Improving a minibinder against a Paraburkholderia LprI-like protein

The target is the lysozyme inhibitor LprI-like N-terminal domain-containing protein from Paraburkholderia.

Target sequence: MRHTDPVVLSIALALSGSVQAETIYSGEFDYRTFQPSSRYFAGHAPAEIAHLCDTGEHASTADMEQCAHAKFERAEATLLHKFDAVATAFRKSDSEAEKENEPLALPHISKARSAWINYRDETCYSVAYKNGPASSRYVSFWECMTTITQAHTKELDALLKSPM

Starting binder sequence: MFLFLFLVFLEIIEKNGGNYKKAADELKAQYGEELKNTKKLKKEAKKVAKEVKKKSPKELKAVLFMVDYFFP

This is the structural model for those sequences.
């Protein structure tokens, strides 16, 4: 719920509490309250969206923000699958470590995931706020999120391919 | 995919002081799309439940809660 629909409009005029619009370019924001990019692009053909985001042709600032948001969403989906693969592998090796009364790896990679999310989010908020109150701050935020997320996926992939 | 969601669920339960329903609501809010493949996830959840049954009452309770909440 992020638009001025009839229901949302009455809420927006009377403060909805948790919903922030990506068109507010000053002050602090919480990306976790933002709507998915698919909500913004609703009613557009997939080829139209791809052309818009690939070329920037006739793209508004909001279009470019949501293109960057969508790219992050895909990077995050890839990371989730990679973490599941790592967790699966570590769970298997932990069953052997458990038999030998050796430390387990899976609890630590799980804790590392939580710490990494905090690192990513704080870094990218810093990048966005360093831009100042400008319409480009959300593009900068989502690009930062994407870059750090893709880097982490590569780190996890290396863990899977290590001949330990 | 189920193992990722399960590990995140355990983490959210801890963050919320053991409140399983609140944790499940939060998991759904974050990963609702991933939770839609209910048939595959239920099969994976049953496998995890068998694996943890004699090892961790806490994990067994959590996986059974997920099955009841997400895959009725």
């Amino acid at each position: 719920m992020r638009h001025t629909d009839p229901v949302v409009l009455s809420i927006a005029l009377a403060l909805s509490g948790s919903v922030q619009a990506e068109t507010i370019y000053s002050g602090e924001f919480d990306y976790r309250t933002f709507q998915p990019s698919s909500r913004y692009f609703a009613g557009h053909a997939p080829a139209e969206i791809a052309h818009l985001c690939d070329t920037g042709e006739h793209a508004s600032t909001a279009d470019m923000e949501q293109c960057a948001h969508a790219k992050f969403e895909r990077a995050e989906a890839t990371l989730l699958h990679k973490f599941d693969a790592v967790a699966t592998a570590f769970r298997k090796s932990d069953s052997e470590a458990e038999k030998e009364n050796e430390p387990l790896a899976l609890p630590h990679i799980s804790k590392a995931r939580s710490a990494w999310i905090n690192y990513r989010d704080e870094t990218c908020y810093s990048v966005a706020y360093k831009n100042g109150p400008a319409s480009s701050r959300y593009v900068s935020f989502w690009e930062c999120m994407t870059t750090i997320t893709q880097a982490h996926t590569k780190e996890l992939d290396a863990l899977l391919k290590s001949p330990m | 995919m189920f193992l990722f969601l399960f590990l995140v669920f355990l983490e959210i339960i801890e963050k919320n002081g053991g409140n399983y329903k609140k944790a499940a609501d939060e998991l759904k809010a974050q990963y609702g799309e991933e939770l839609k493949n209910t048939k595959k996830l239920k099969k994976e959840a049953k496998k995890v439940a068998k694996e943890v049954k004699k090892k961790s009452p806490k994990e067994l309770k959590a996986v059974l809660f997920m099955v009841d909440y997400f895959f009725p």

Every structure and every shift in binding described here comes from computation, not from measurement.

1. Variant M1L/L3E/L7I, assessed against the target, shows a predicted gain in affinity over the starting design. In the binder's first helix, L3 lies against target A87, T88 and R91. E3 keeps that packing and adds a salt bridge to R91 and a backbone hydrogen bond to target D84, while binder E51 gives up its own bridge to R91. I7 touches target F83 as well as L106, and L1 loses the methionine's contact with target H81. The new charge pair plausibly helps, though its share cannot be separated. This variant becomes the incumbent, the design on which further changes are made.

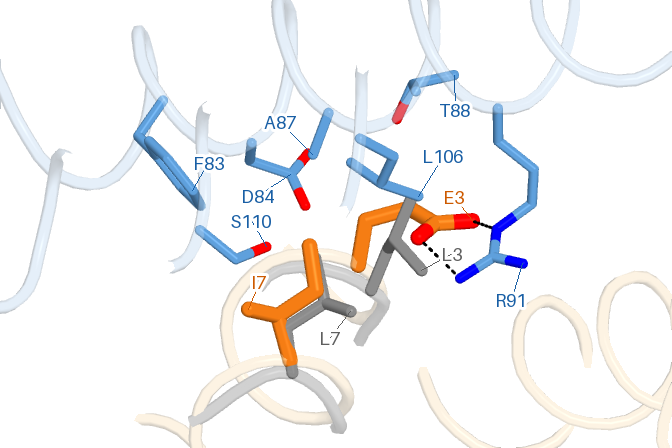
L3E and L7I beside target F83, D84, R91 and L106, with old side chains gray, new ones orange and target residues blue. In every panel, a dashed line is a polar contact in that particular model; the text goes by what most predictions agree on, which may be fewer bonds.

2. The I12L/K47E/K55Q variant's predicted affinity rises above the incumbent's. In the third helix, K55 forms a salt bridge with target E98, whereas Q55 hydrogen bonds to both the side chain and the backbone of target R91. An amide can donate and accept hydrogen bonds, which may suit this spot. Binder E51 also gains a hydrogen bond to target S95, and binder V52 settles against R91. Positions 12 and 47 make no lasting contact. All three changes are kept.

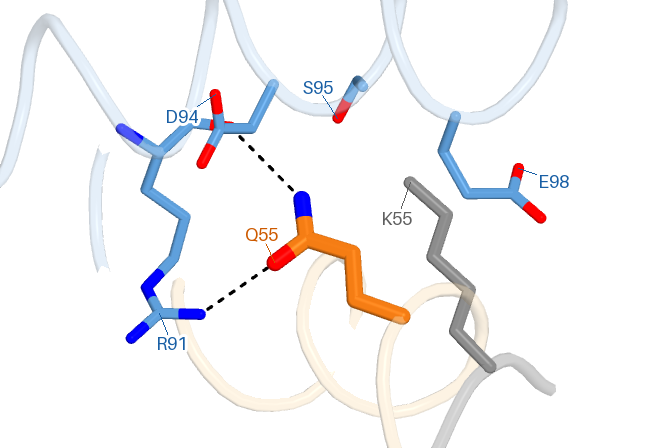
K55Q among target R91, D94, S95 and E98.

3. With L1M and E3L, the binder likely ranks far below the incumbent. Both changes restore starting residues, yet the variant cannot be placed reliably on the target. Leucine cannot reproduce the salt bridge from binder E3 to target R91, so the design may have come to depend on it. The incumbent stays.

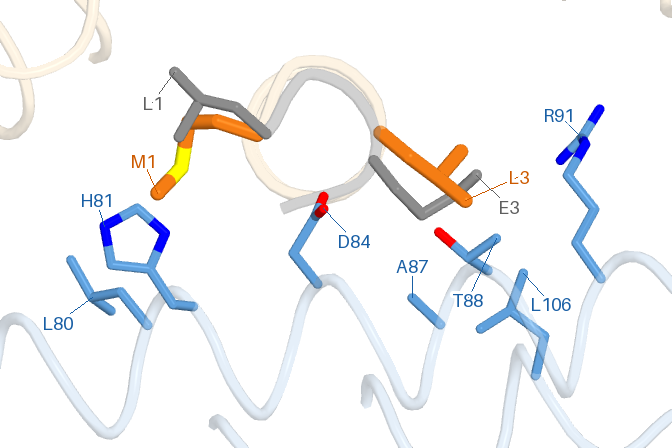
E3L and L1M near target H81, D84, A87 and R91.

4. In the presence of F2H, E34S and Q55Y, modelled binding appears greatly diminished. Binder F2 and E34 only graze target D84 and L80, respectively, while Q55 hydrogen bonds to target R91. Replacing that amide with a bulky ring is the likeliest cause, but no dependable structure emerges to confirm it. The changes are dropped.

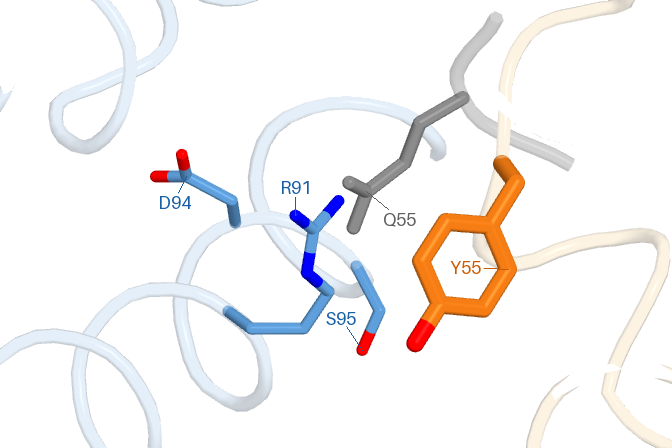
Q55Y with target R91, D94 and S95.

5. Bearing E3D, V48R and E51V, the binder is predicted to bind much less strongly, and its placement becomes uncertain. All three original residues touch target R91. The changes shorten one acid, remove another along with its hydrogen bond to target S95, and put a positive charge near the target's arginine. Any of these could be costly, and none is kept.

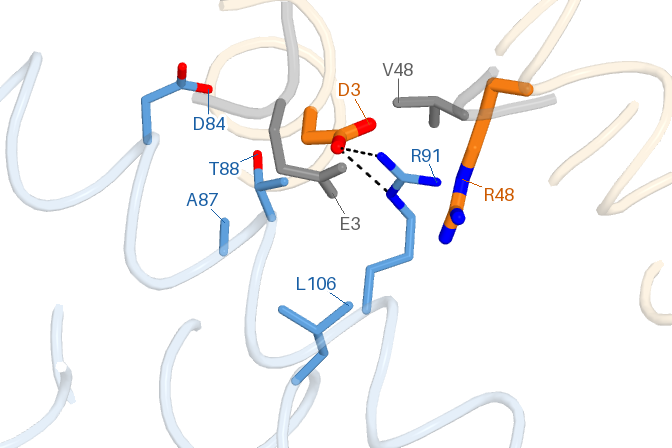
E3D and V48R around target D84, A87, T88 and R91.

6. For the E51D/F71L variant, the computed strength of binding grows. The shorter D51 still rests against target R91 but loses the hydrogen bond to target S95. Nearby, binder Q55 gains contact with target D84's more distant helix neighbour D94, and binder V52 leaves R91. Position 71, in a loop, has no persistent contact before or after. These small shifts do not clearly explain the gain. Both changes enter the incumbent.

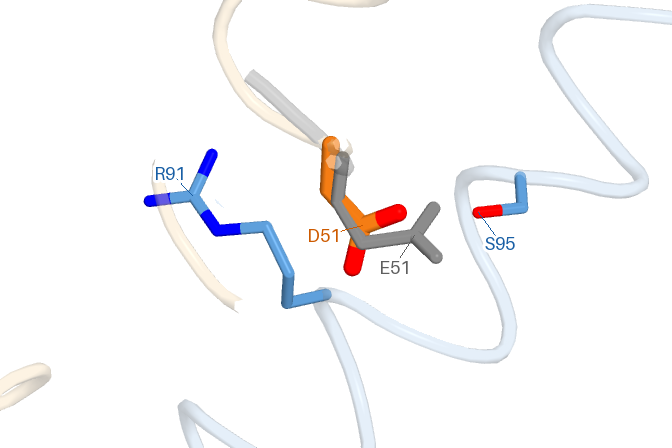
E51D next to target R91 and S95.

7. Variant F6L/D51E shows a predicted loss in affinity. E51 recovers its hydrogen bond to target S95, binder V52 returns to target R91, and binder E59 forms a salt bridge with that arginine, but binder Q55 loses target D94. Position 6 only brushes R91 with either side chain. Steps 6 and 7 both point toward aspartate at 51, although neither isolates it, and they show that an added hydrogen bond need not mean a better design. The incumbent is unchanged.

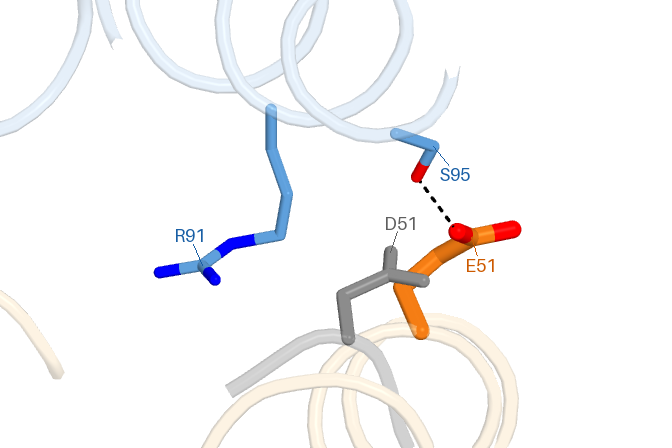
D51E next to target R91 and S95.

8. The F6I/V48A/Q55N variant's expected affinity sinks far below the incumbent's. Binder Q55 now hydrogen bonds to target R91 and S95 and leans on D94. Asparagine offers the same amide on a side chain one carbon shorter and loses all of this, merely skimming target E98. Positions 6 and 48 remain marginal, so lost reach at 55 seems the best explanation. A new salt bridge from binder E59 to R91 does not compensate, and the variant is set aside.

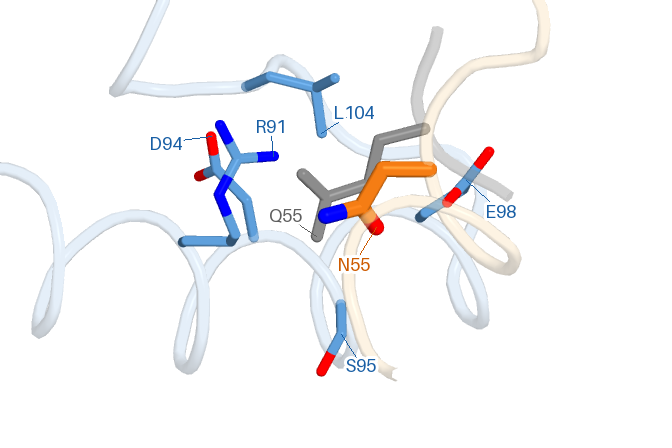
Q55N among target R91, D94, S95 and E98.

9. With E3R, I7V and Y31L, the design is predicted to rank far below the incumbent as a binder. No trustworthy complex results. R3 would face target R91 with a like charge, while the smaller V7 and L31 may weaken the packing against target F83 and L80, respectively. The incumbent stands.

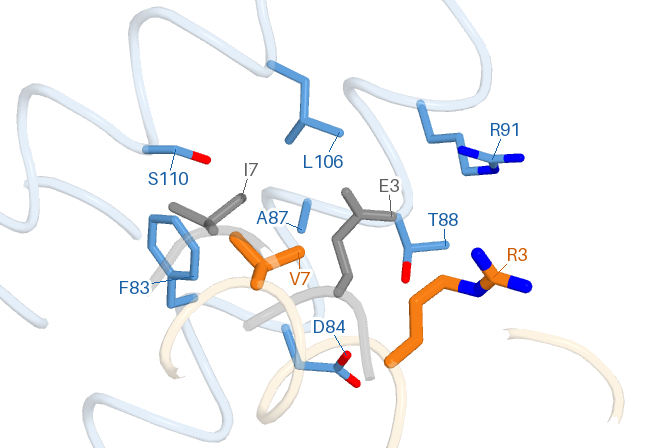
E3R and I7V near target F83, D84, R91 and L106.

10. In the presence of V8Y and E11Q, predicted binding is sharply diminished. Binder E11, on the first helix, makes a salt bridge with target R113 and a hydrogen bond with S114. Q11 keeps the latter and adds one to the backbone of target S110, but a neutral amide cannot form the bridge. Y8 loses the valine's faint contact with R113. The charge at 11 therefore seems important, though the bulk of Y8 may also hurt. Neither change is retained.

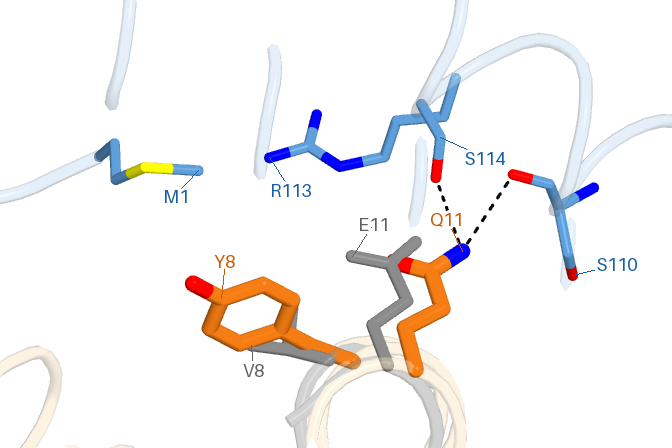
E11Q and V8Y with target S110, R113 and S114.

11. Bearing I7E, E11K and D51S, the binder is expected to hold the target far more weakly. With no reliable placement, only the old contacts offer clues: E7 would bring a charge against the nonpolar target F83, K11 would repel target R113, and S51 removes an acid beside target R91. The changes are discarded.

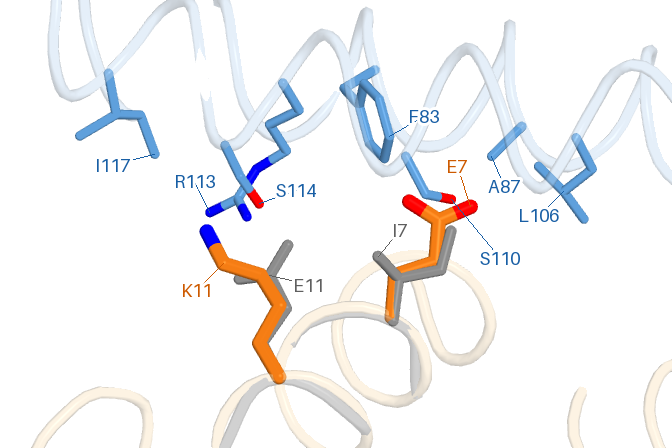
I7E and E11K, overlaid on the earlier design's pose, near target F83, L106, R113 and S114.

12. For the F2P/E3Y/Q55K variant, the computed strength of binding shrinks greatly, and the binding geometry is unresolved. Y3 gives up the charge that pairs with target R91, and K55 removes the amide that bonds to the same residue. Proline may also disturb the start of the first helix, where the binder's backbone meets target D84. The incumbent carries on.

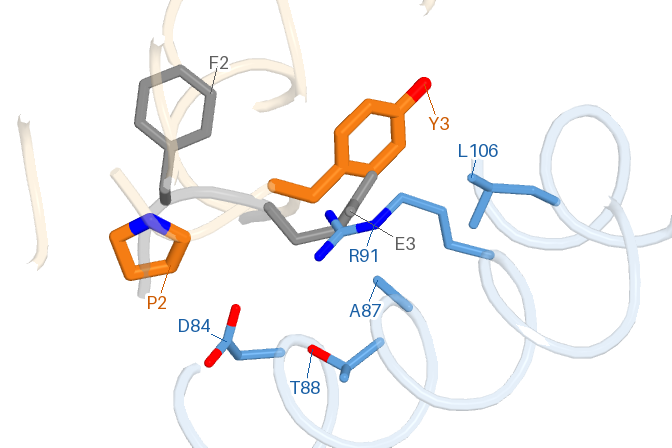
E3Y and F2P beside target D84, A87, T88 and R91.

13. Variant L1D/E11L/D51K shows a large predicted loss in affinity and has no well-defined position on the target. L11 can supply neither the salt bridge to target R113 nor the side-chain hydrogen bond to S114. D1 near target D84 and K51 near target R91 would each bring like charges together, which may add to the cost. Nothing is carried forward.

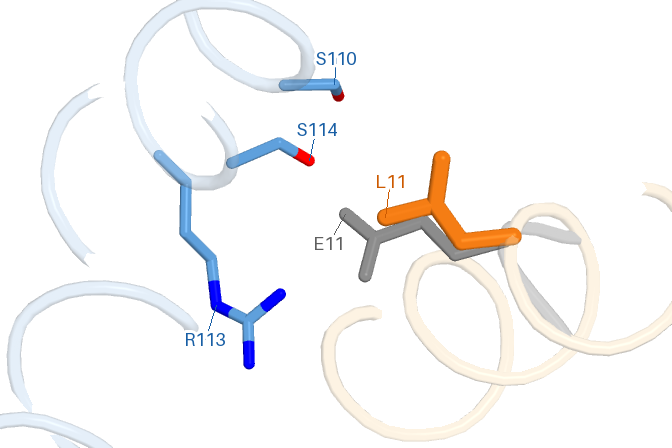
E11L, overlaid on the earlier design's pose, with target S110, R113 and S114.

14. The E3D/I7P/K54E variant's modelled affinity falls far below the incumbent's, leaving no credible complex to inspect. Proline probably distorts the first helix where I7 meets target F83. D3 may reach target R91 less well than glutamate does, and E54 puts an acid near target E98, which K54 only grazes. The incumbent is retained.

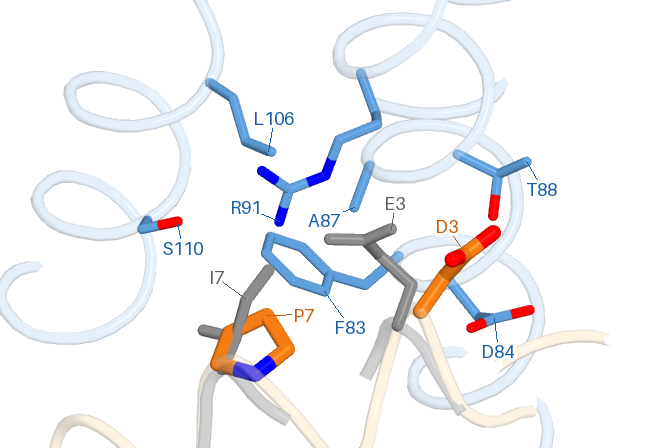
E3D and I7P, overlaid on the earlier design's pose, near target F83, D84, R91 and L106.

15. With E11G, V48D and Q55Y, the binder is predicted to rank far beneath the incumbent, and where it would sit is unclear. Glycine removes the side chain that engages target R113 and S114 and tends to loosen helices. Y55 again displaces the amide serving target R91 and S95. An acid at 48 might seem a good partner for R91, but any benefit is hidden here. The variant is dropped.

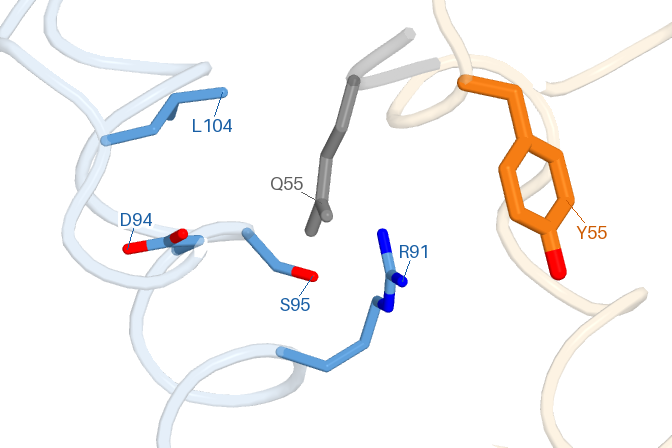
Q55Y, overlaid on the earlier design's pose, among target R91, D94, S95 and L104.

16. In the presence of Q55K and E59A, computed binding appears much diminished. K55 keeps a hydrogen bond to target S95 and regains the salt bridge with E98, but abandons target R91 and D94. Binder D51 picks up a salt bridge to R91, while position 59 has no stable contact either way. As in step 2, glutamine's bonds to R91 seem worth more than lysine's charge pair, though E59A could act indirectly. The incumbent stays.

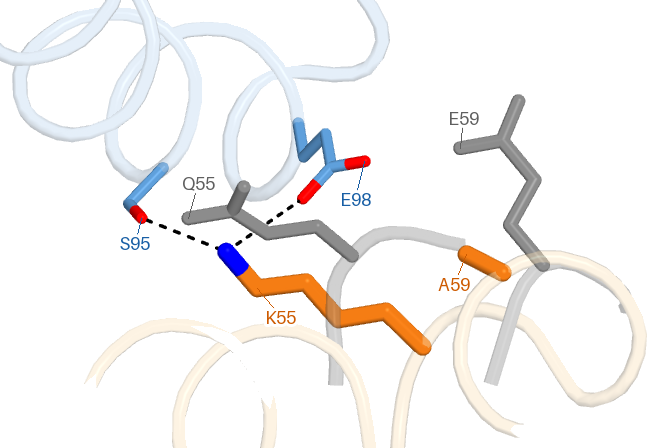
Q55K and E59A, with the old binder overlaid on the new pose, near target S95 and E98.

17. Bearing E34Y and L64E, the binder is predicted to bind the target more strongly. In the second helix, E34 hardly reaches target L80, whereas Y34 lies against it, joining binder F4 and Y31. An aromatic ring suits a leucine surface better than a carboxylate does, which plausibly explains the gain. Position 64, in the fourth helix, makes no sustained contact, but an indirect contribution remains possible. Both changes are adopted.

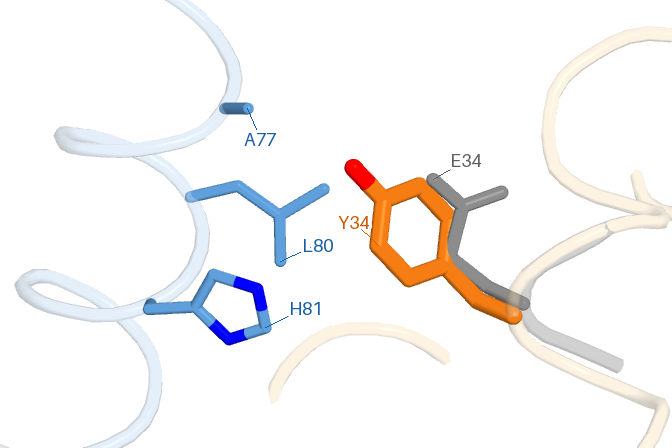
E34Y beside target A77, L80 and H81.

18. For the I7M/S56V variant, the expected strength of binding shrinks markedly. M7 trades target F83 for A87, L106 and S110, and V56, in a loop, loses the serine's slight contact with target R91. Binder E11 loses its salt bridge to target R113, and binder Q55 its hydrogen bonds to R91. New contacts, including a bridge from binder E14 to target K111, apparently cannot offset these losses. The changes are not kept.

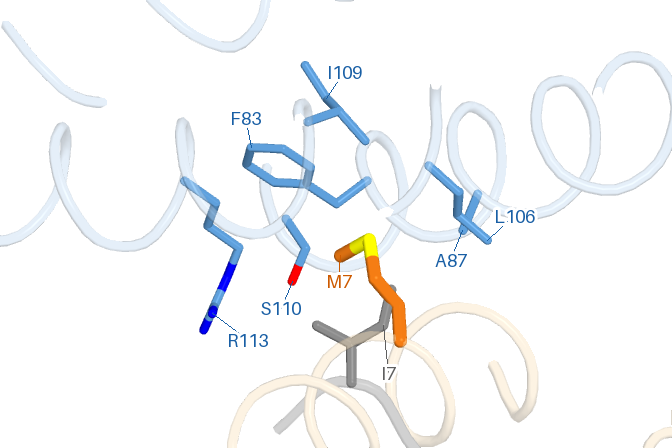
I7M among target F83, A87, L106, S110 and R113.

The best design overall is the incumbent from step 17, which is predicted to bind far better than the start. It carries M1L, L3E, L7I, I12L, E34Y, K47E, E51D, K55Q, L64E and F71L.

Final binder sequence: LFEFLFIVFLELIEKNGGNYKKAADELKAQYGEYLKNTKKLKKEAKEVAKDVKKQSPKELKAVEFMVDYFLP

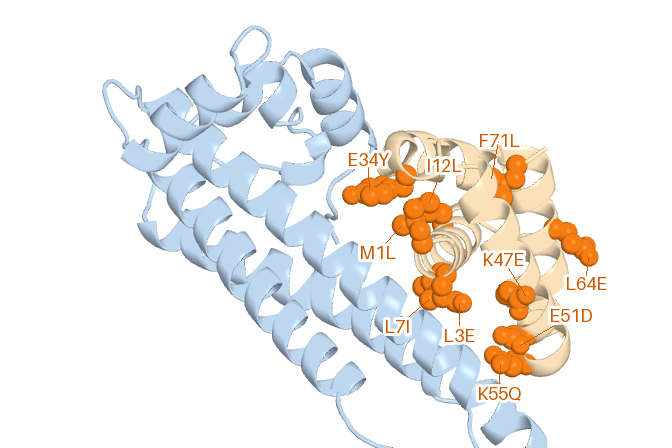
The whole final complex, with the target pale blue, the binder pale orange and side chains that differ from the start as orange spheres.

Since every step combines changes, the preferences of single positions are inferences. The predictions favor a binder that engages target R91 and R113 together. Around R91, they favor glutamate at binder position 3 for a salt bridge, glutamine at 55 for hydrogen bonds that extend to target S95 and, more tentatively, aspartate at 51. For target R113 and S114, they favor glutamate at 11.

The favored nonpolar contacts are binder I7 against target F83, and the rings of binder F4, Y31 and Y34 around target L80, although F4 itself is never varied. The backbone of binder residues 1, 3 and 4 hydrogen bonds to target D84. The predictions disfavor variants that remove or reverse the charge at 3 or 11, shorten the side chain at 3 or 55, place lysine or tyrosine at 55, or put proline in the first helix. New salt bridges elsewhere appear to be a poor exchange for these contacts.